# Substitutions in an antibody Fv directed at SlyA

The target is the transcriptional regulator SlyA from Methanobrevibacter woesei.

Target sequence: MDNFDEKPFGALLAALKKNQHKFLNDRLKKDDLTTMQAVFLIKIHVQDCCSQKDLADYFYVNKGTVAKYLRDLEDKGFVTRERIPENRRQYKLKCTEKAIDIMATFKEINEEWEQKVGLNELGHDFVEKFRKLTVNSVKLNEEEL

Starting Fv, numbered sequentially along each chain: VH: EVQLQQSGAELVRPGALVKLSCKASGFNIRYAPIHWVKQRPEQGLELIGWILPVFGEIIYDPKFQDKASITADTSSNTAYLQLSSLTSEDTAVYYCARRENGSLAYWGQGTTLTVSS VL: DIKMTQSPSSMSASLGESVTITCKASRDISSMLSWYQQKPWKSPKTLIYYADKLADGVPSRFSGSGSGQDYSLTISSLESDDTATYYCLQSYSSQWTFGSGTKLELK

Modelled complex:
């Protein structure tokens, strides 16, 4: 077991994310899906008229990486492209019913992880403080753009 | 063991409102789509709609958009179908079903609704 | 909105014969189709999912085939227990739709 005594906050955050992703990825293997792909599917599903550019901007990843993930997701039957009638050179992304079922499974696995690591025991106050840090971090990046 | 237990038969008057229930056991309805299906006498199966509580998602067949209201209470693990402005055409058996592998893999026993003056 | 055209609406056949029921979708549904058996006064039971995959506990004399818009259910070596109504269901769109049903009776 790694020694986490006296590690700075940033090192703890990185370790927490790494271990969460391992837990999630290990359980998504049977569905031939990674955590990052599942998060892409959720973004596509909740955003109206989601595009490749929207994914690249939201996740801070280059368009080539997005294209690779989308090709794989399309090949597996999770995502389709629909041409926009007013502009046939553009398309929007849409989740299939197969993807909706897998996204629900992902949410269940993640909520199991949260319970097992004791997030519920830390209470609402901890989550609220974590949310404030998150919002401040997003704002800081937006101001530098 | 996955089971869906539906509420008992209903006899109601035209114009009334009824709320049918579907209690799940062996799984958590928060993470599984629950479908509602209508079957009139000597008629086929018609999908009314479905609910997926984890995303707050409810989808209706347009034919039922103004007739049906689908809800769920995850604390009691129960889905509901509410039908309004009842007419004789609403006399049917109503099923709930759990989706799995692109199919309706588990079905409730059905609730018979009779709309009679 | 995807329409499912199921045929025939009814049929009669003898014990031991083979029958085929068909469903045609109004568009390509990418094998997102399932088949159900419903006996009188009972809930439907899944026979086939994803066009050709046999559900647990279903006898191998039931088989599904097809792709694109055209799908079929074949029942070989008919038994008396196979008297039922059969339905297809497309699961490609968010608004799923059933075929109209095929009533199978034994002579």
């Amino acid at each position: 077991m790694d020694n986490f005594d006296e590690k700075p906050f940033g090192a703890l955050l990185a370790a927490l994310k790494k271990n969460q992703h391992k837990f999630l990825n290990d359980r998504l293997k049977k569905d031939d899906l990674t955590t990052m792909q599942a998060v892409f599917l959720i973004k596509i599903h909740v955003q109206d008229c989601c595009s490749q550019k929207d994914l690249a901007d939201y996740f801070y990843v280059n368009k080539g990486t997005v294209a690779k993930y989308l090709r794989d997701l399309e090949d597996k039957g999770f995502v389709t492209r629909e041409r926009i009638p007013e502009n046939r050179r553009q398309y929007k992304l849409k989740c299939t019913e197969k993807a909706i079922d897998i996204m629900a499974t992902f949410k269940e696995i993640n909520e199991e992880w949260e319970q097992k690591v004791g997030l519920n025991e830390l209470g609402h106050d901890f989550v609220e403080k974590f949310r404030k840090l998150t919002v401040n971090s997003v704002k800081l990046n937006e101001e530098e753009l | 063991e996955v089971q869906l237990q539906q509420s008992g038969a209903e006899l109601v008057r035209p114009g009334a409102l009824v709320k049918l229930s579907c209690k799940a056991s062996g799984f958590n309805i928060r993470y599984a789509p629950i479908h509602w299906v209508k079957q009139r006498p000597e008629q086929g199966l018609e999908l009314i709609g479905w609910i997926l509580p984890v995303f707050g998602e409810i989808i209706y067949d347009p034919k039922f958009q103004d007739k049906a209201s689908i809800t769920a209470d995850t604390s009691s693990n129960t889905a509901y179908l509410q039908l309004s402005s009842l007419t004789s055409e609403d006399t049917a058996v109503y099923y709930c079903a759990r989706r799995e592998n692109g199919s309706l893999a588990y079905w409730g026993q059905g609730t018979t609704l009779t709309v009679s003056s | 909105d995807i329409k499912m055209t199921q045929s025939p609406s009814s049929m009669s056949a003898s014990l031991g014969e083979s029958v085929t029921i068909t469903c045609k979708a109004s568009r390509d549904i990418s094998s997102m189709l399932s088949w159900y058996q419903q006996k009188p006064w009972k809930s439907p039971k899944t026979l086939i999912y994803y066009a050709d995959k046999l559900a647990d506990g279903v006898p191998s004399r039931f088989s599904g085939s097809g792709s694109g818009q055209d799908y079929s259910l074949t029942i070989s070596s008919l038994e008396s227990d196979d008297t039922a109504t059969y339905y297809c269901l497309q699961s490609y769109s968010s608004q799923w739709t059933f075929g109209s049903g095929t009533k199978l009776e034994l002579k």

All structures and binding outcomes described here are computational predictions, not measurements.

1. The candidate with heavy R99→Y and light S94→N is expected to be a weaker binder than the starting design, which remains the current lead. Heavy R99, in CDR-H3, forms salt bridges with E97 and D101 on a target helix, whereas light S94, in CDR-L3, only grazes target E97. The candidate cannot be placed reliably on the target. Loss of the positive charge is a plausible cause, although the substitutions are not separated.

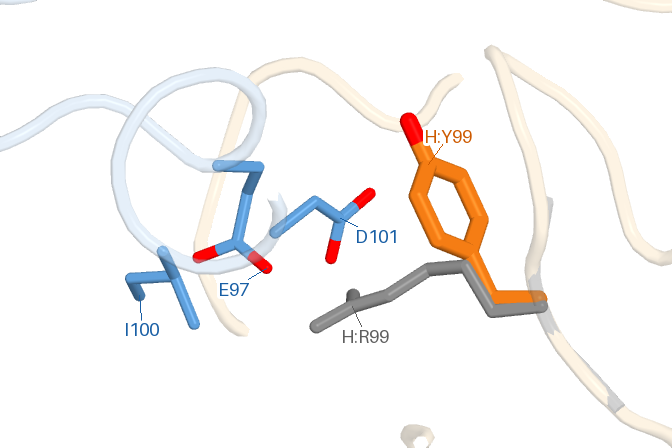
Heavy R99→Y laid onto the earlier pose beside target E97, I100 and D101, with the old side chain gray, the new one orange and target residues blue. The close-ups each come from a single predicted structure, whose polar contacts are dashed; a bond that most other predictions lack is treated as absent in the text.

2. Heavy Y31→F with light S93→P leaves predicted binding about the same, and neither is kept. In CDR-H1, the phenylalanine packs against target K107, E108 and E111 as the tyrosine did, but lacks its hydrogen bond to E111. Light P93 rests on target K94, and packing appears elsewhere between heavy P33 and target D101, light M32 and target T96, and light Y50 and target K98. Either the hydroxyl matters little or these gains offset its loss.

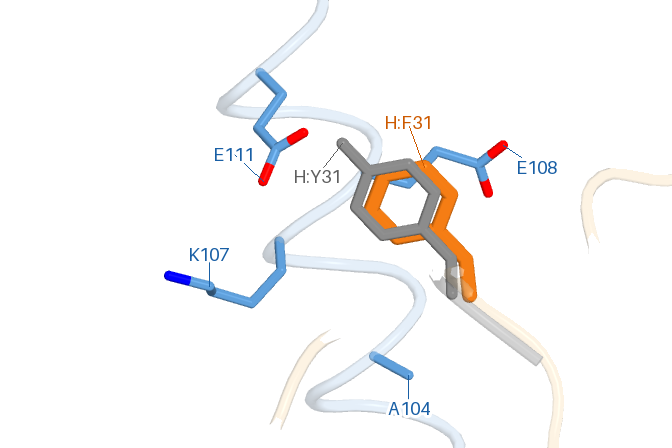
Heavy Y31→F with target A104, K107, E108 and E111.

3. Together, heavy L52→I and heavy F55→E are predicted to weaken binding. In the current lead, these CDR-H2 residues lie against a target helix, L52 on A104 and F55 on M103, A104 and K107. The candidate adopts a different pose, in which heavy I52 has no persistent contact and heavy E55 hydrogen-bonds to target K43 and Y58. A carboxylate is probably a poor replacement for a ring on this largely nonpolar patch, though the isoleucine may contribute.

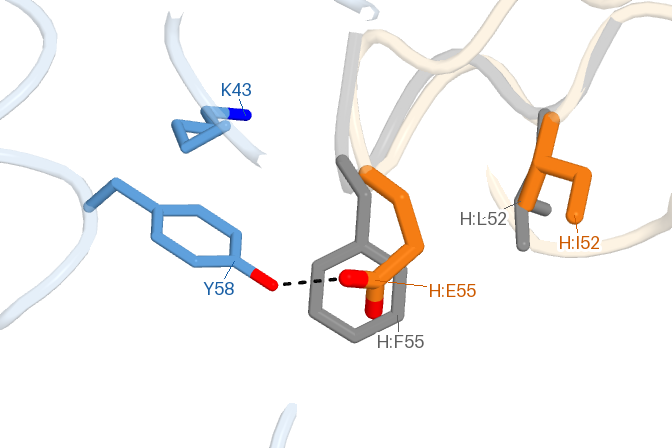
Heavy F55→E and L52→I with target K43 and Y58, the old binder laid onto the new pose.

4. On its own, heavy R99→E is computed to be strongly unfavorable. No dependable pose is found. The substitution removes the salt bridges to target E97 and D101 and would set a carboxylate against these acidic residues, suggesting that the site needs a positive partner.

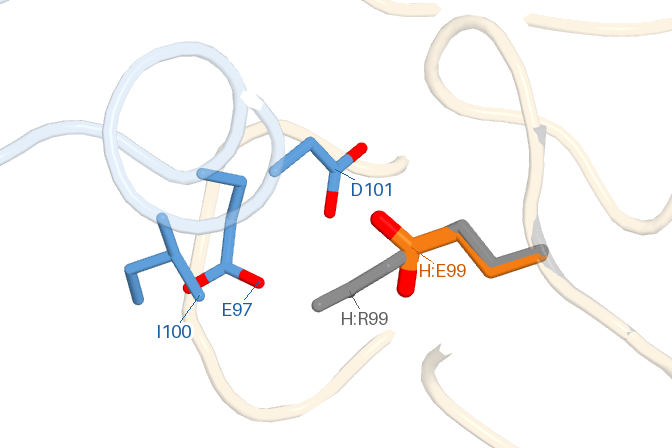
Heavy R99→E laid onto the earlier pose, with target E97, I100 and D101.

5. With heavy Y31→N, predicted binding is much weaker, and the model cannot settle on a pose. Asparagine can form hydrogen bonds but is too short to reproduce the ring's packing across target K107, E108 and E111. Since phenylalanine was tolerated in candidate 2, the aromatic surface appears to matter more than the polar group.

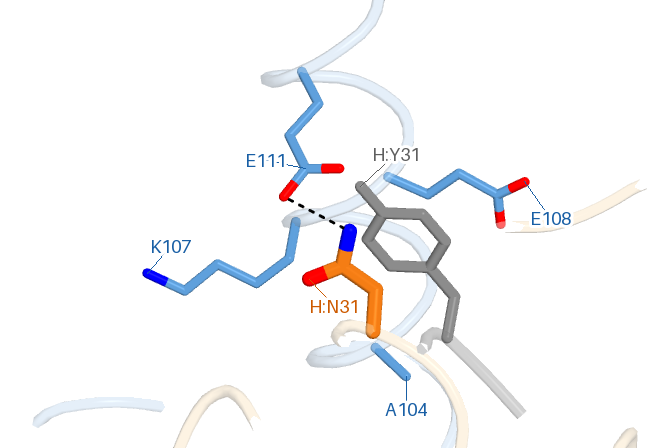
Heavy Y31→N with target A104, K107, E108 and E111.

6. Light Y92→I and light S93→Y are jointly expected to enhance affinity, and this candidate becomes the current lead. Both CDR-L3 positions previously only brushed target E97. Light I92 now forms a main-chain hydrogen bond with the backbone of E97, while light Y93 packs on target K94 and T96 and hydrogen-bonds to T80. The tyrosine seems to supply the reach to the target's strands that serine lacked, but the gain cannot be assigned to either substitution alone.

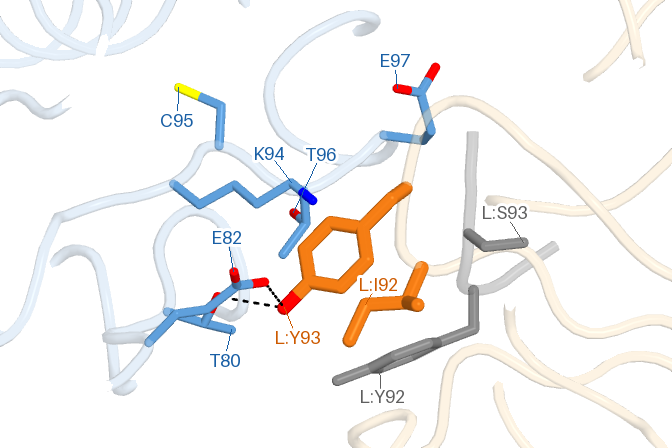
Light S93→Y and Y92→I with target T80, E82, K94, C95, T96 and E97.

7. The pairing of light S30→V with light Y50→F is predicted to weaken binding sharply, so the current lead stands. Light S30, in CDR-L1, has no lasting contact with the target, and light Y50, in CDR-L2, only skims target K98. The candidate has no reliable pose, and such marginal contacts do not explain so large an effect.

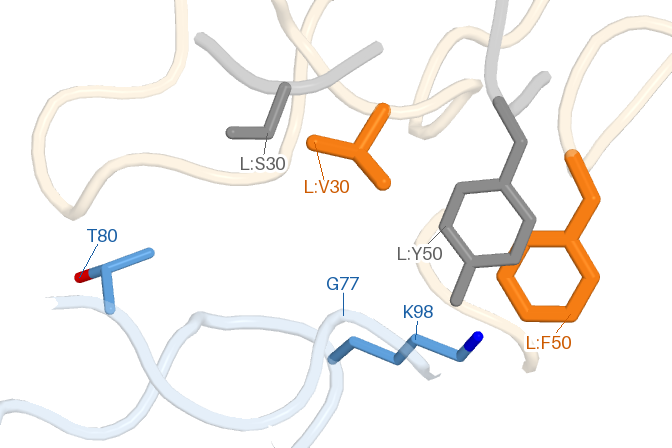
Light Y50→F and S30→V with target G77, T80 and K98.

8. A candidate carrying heavy R99→S and light R27→Q is expected to be a far weaker binder. Its placement on the target is uncertain. Light R27, in CDR-L1, makes no regular contact, so the likelier cause is heavy S99, which has neither the length nor the charge to pair with target E97 and D101.

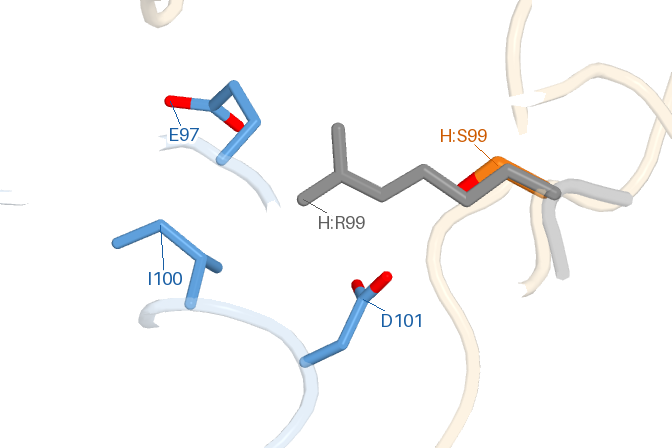
Heavy R99→S laid onto the earlier pose, with target E97, I100 and D101.

9. Heavy Y31→D combined with heavy W50→N is computed to be highly unfavorable. Heavy Y31 covers target K107, E108 and E111, and heavy W50, in CDR-H2, packs on target E97. With both rings replaced by small polar groups, no credible pose emerges. The aspartate may also be repelled by the nearby target glutamates.

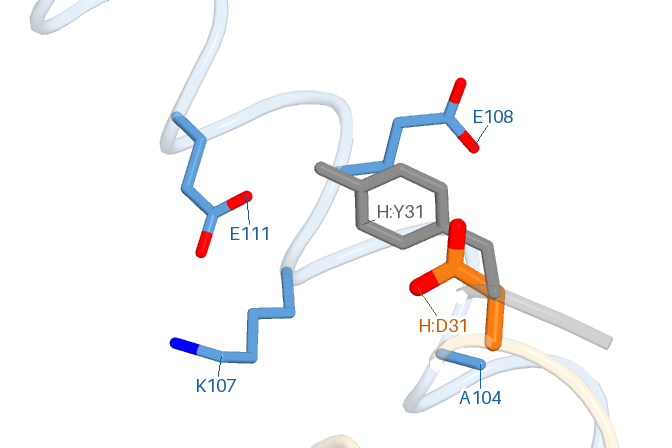
Heavy Y31→D with target A104, K107, E108 and E111.

10. Predicted binding is weaker with heavy R30→S and heavy E57→V. Heavy R30, in CDR-H1, loses its salt bridge to target E111, and heavy E57, in CDR-H2, loses its hydrogen bond to target H45. Neither of the shorter replacements finds a stable contact, so either loss could account for the result.

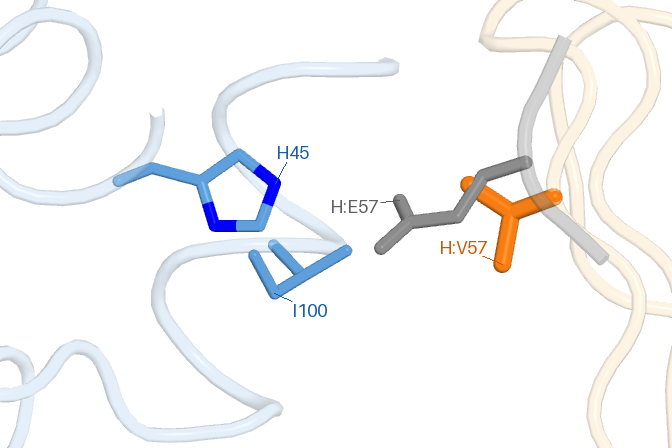
Heavy E57→V with target H45 and I100.

11. Introducing heavy R30→H and light Y93→H is expected to reduce affinity. Light H93 still packs on target K94 and T96 but lacks the hydrogen bond to T80. Heavy H30, shorter than arginine and mostly uncharged, does not maintain the salt bridge to target E111. That bridge is also missing in candidate 10, which suggests it is useful, although neither candidate isolates it.

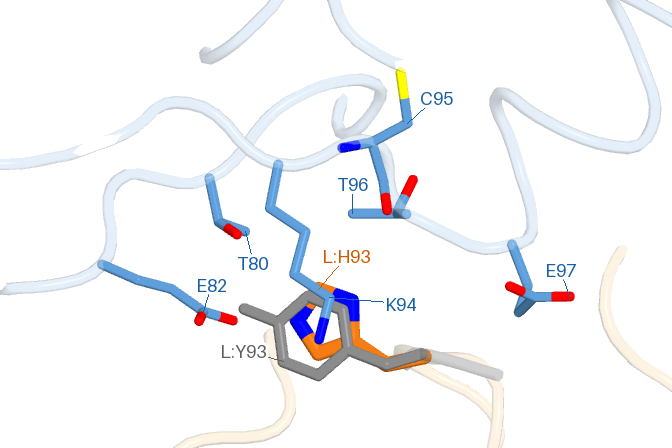
Light Y93→H with target T80, E82, K94, C95, T96 and E97.

12. Heavy Y31→R and light S94→I give a candidate whose predicted binding is far weaker. In the current lead, light S94 has a backbone hydrogen bond to target E97, and heavy Y31 lies across target K107, E108 and E111. Arginine might seem suited to those glutamates, yet no trustworthy pose results. It may be a poor substitute for a flat ring, or the branched isoleucine may disturb CDR-L3.

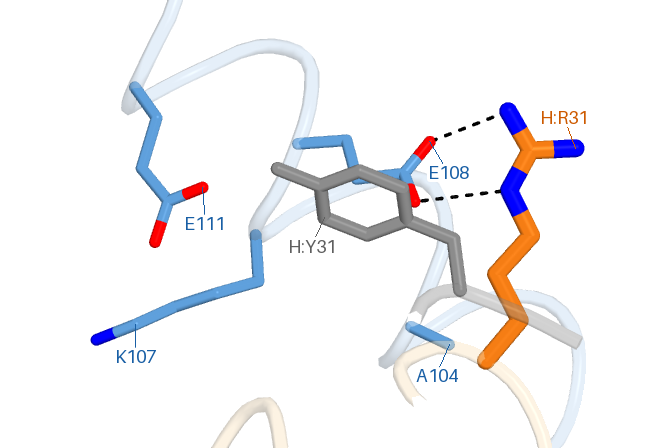
Heavy Y31→R with target A104, K107, E108 and E111.

13. Substituting heavy Y31→S and light S94→E is predicted to weaken binding greatly, with no well-defined pose. Serine would give up most of the ring's packing on the target helix, and the glutamate would bring negative charge close to target E97. Both are plausible liabilities, and the first agrees with candidate 5.

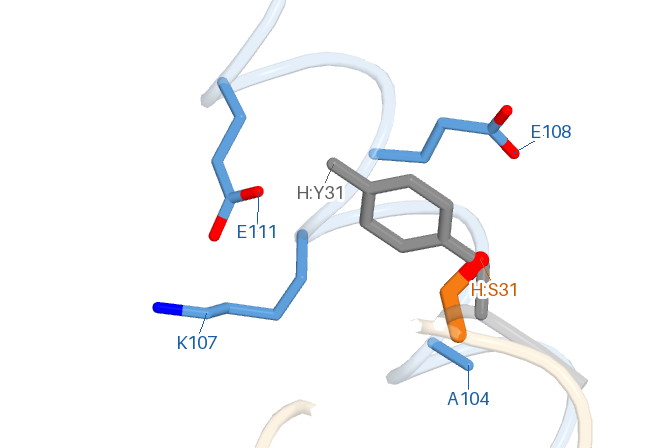
Heavy Y31→S laid onto the earlier pose, with target A104, K107, E108 and E111.

14. Heavy L52→F with light M32→A is expected to reduce affinity substantially. Heavy F52 keeps the contact with target A104 and also reaches I100, but neighboring heavy V54 loses its packing on A104. In CDR-L1, light A32 no longer rests on target K98 as the methionine did. Crowding by the larger ring, the gap left by alanine, or both may outweigh the added contact.

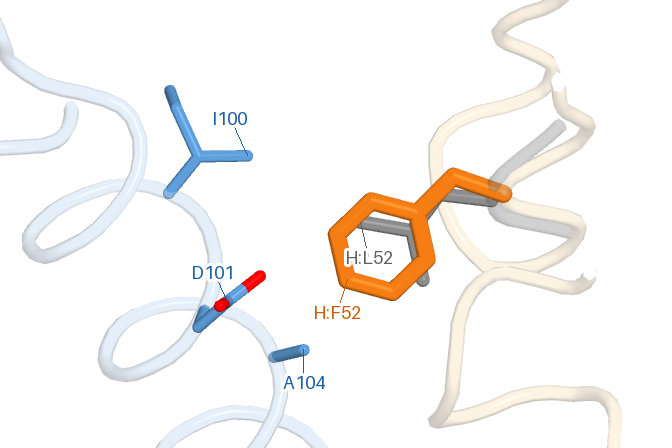
Heavy L52→F with target I100, D101 and A104.

15. The combination of heavy E57→Y and heavy R99→E is computed to be very unfavorable, and its pose is unresolved. The substitutions remove the side chains that hydrogen-bond to target H45 and pair with target E97 and D101. Because the charge reversal alone had a similar effect in candidate 4, little can be inferred about the tyrosine.

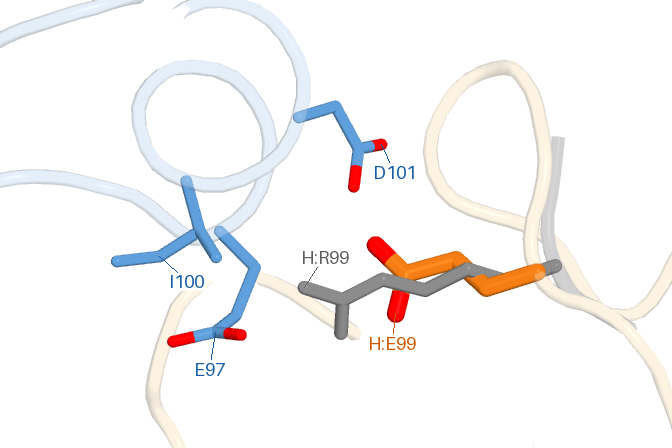
Heavy R99→E laid onto the earlier pose, with target E97, I100 and D101.

16. Heavy Y31→F together with heavy E57→R is predicted to strengthen binding, and both pass into the current lead. Heavy F31 packs on target E108 and E111 without the former hydrogen bond. Heavy position 57 exchanges its hydrogen bond to target H45 for a salt bridge to target E97. Given the neutral result of candidate 2, better charge complementarity from the arginine is the likelier explanation, though it is not tested alone.

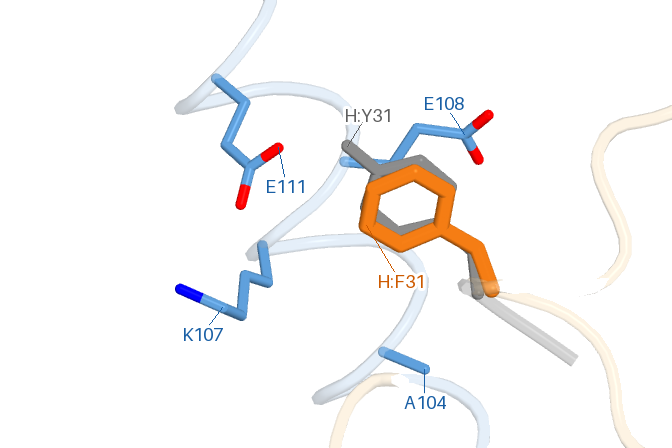
Heavy Y31→F with target A104, K107, E108 and E111.

17. With light S91→G, predicted binding is stronger, and the substitution is retained. This CDR-L3 position has only a glancing contact with target E97 before and after. The differences appear in the heavy chain, where F55 and R57 gain packing on target I100 and F55 loses it on K107. Glycine may let the loops settle differently, but its own contacts do not explain the gain.

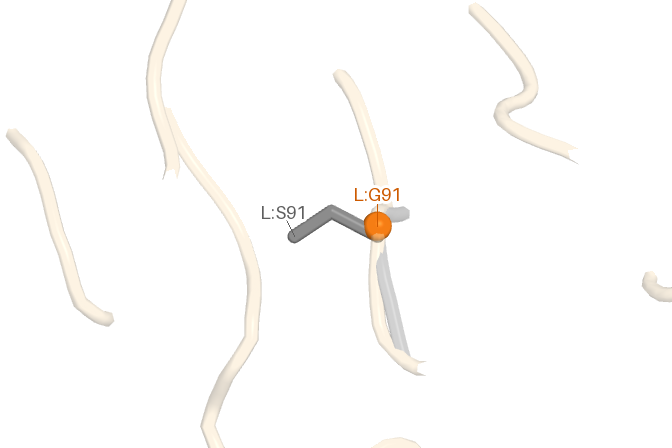
Close-up of light S91→G, with no target residue near enough to be drawn.

Candidate 17 is the best design overall, carrying heavy Y31→F and E57→R and light S91→G, Y92→I and S93→Y. It is expected to be a much stronger binder than the starting design, and its interface is modelled with confidence.

Final sequence: VH: EVQLQQSGAELVRPGALVKLSCKASGFNIRFAPIHWVKQRPEQGLELIGWILPVFGRIIYDPKFQDKASITADTSSNTAYLQLSSLTSEDTAVYYCARRENGSLAYWGQGTTLTVSS VL: DIKMTQSPSSMSASLGESVTITCKASRDISSMLSWYQQKPWKSPKTLIYYADKLADGVPSRFSGSGSGQDYSLTISSLESDDTATYYCLQGIYSQWTFGSGTKLELK

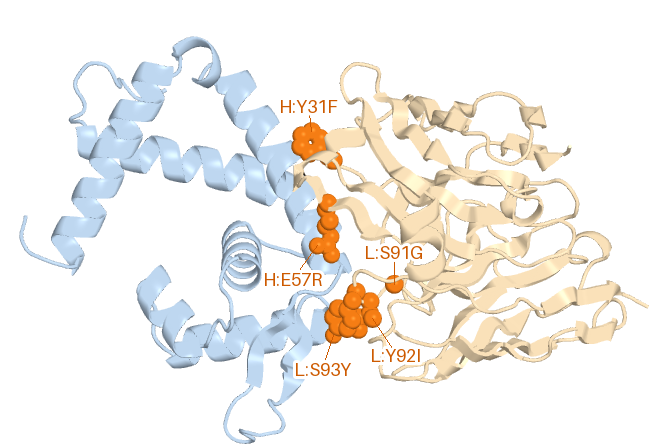
The whole final complex, with the target pale blue, the binder pale orange and side chains that differ from the start as orange spheres.

Against this target, the predictions favor positive charge facing the acidic residues of the helix running from E97 to E111. Arginine at heavy 99 pairs with target E97 and D101 and has the clearest support. Arginines at heavy 57 and heavy 30 pair with target E97 and E111 respectively, although the latter also lies near the like charge of target K107.

The same helix calls for packing. An aromatic ring at heavy 31 covers target K107, E108 and E111 and appears not to need a hydroxyl. Nonpolar heavy L52, V54 and F55 together cover target I100, M103 and A104, while heavy W50 and light W96 rest on target E97. In the light chain, the predictions favor glycine at 91 and the pairing of I92 with Y93, which engages the backbone of target E97 along with T80, K94 and T96. Light M32 and Y50 pack on target K98.

The changes to avoid, on these predictions, are loss or reversal of the charge at heavy 99 and small polar or charged residues at heavy 31. Replacing heavy R30, placing an acid at heavy 55, and altering heavy L52 or light M32 or S94 also accompany weaker predicted binding, though only in combination with other substitutions.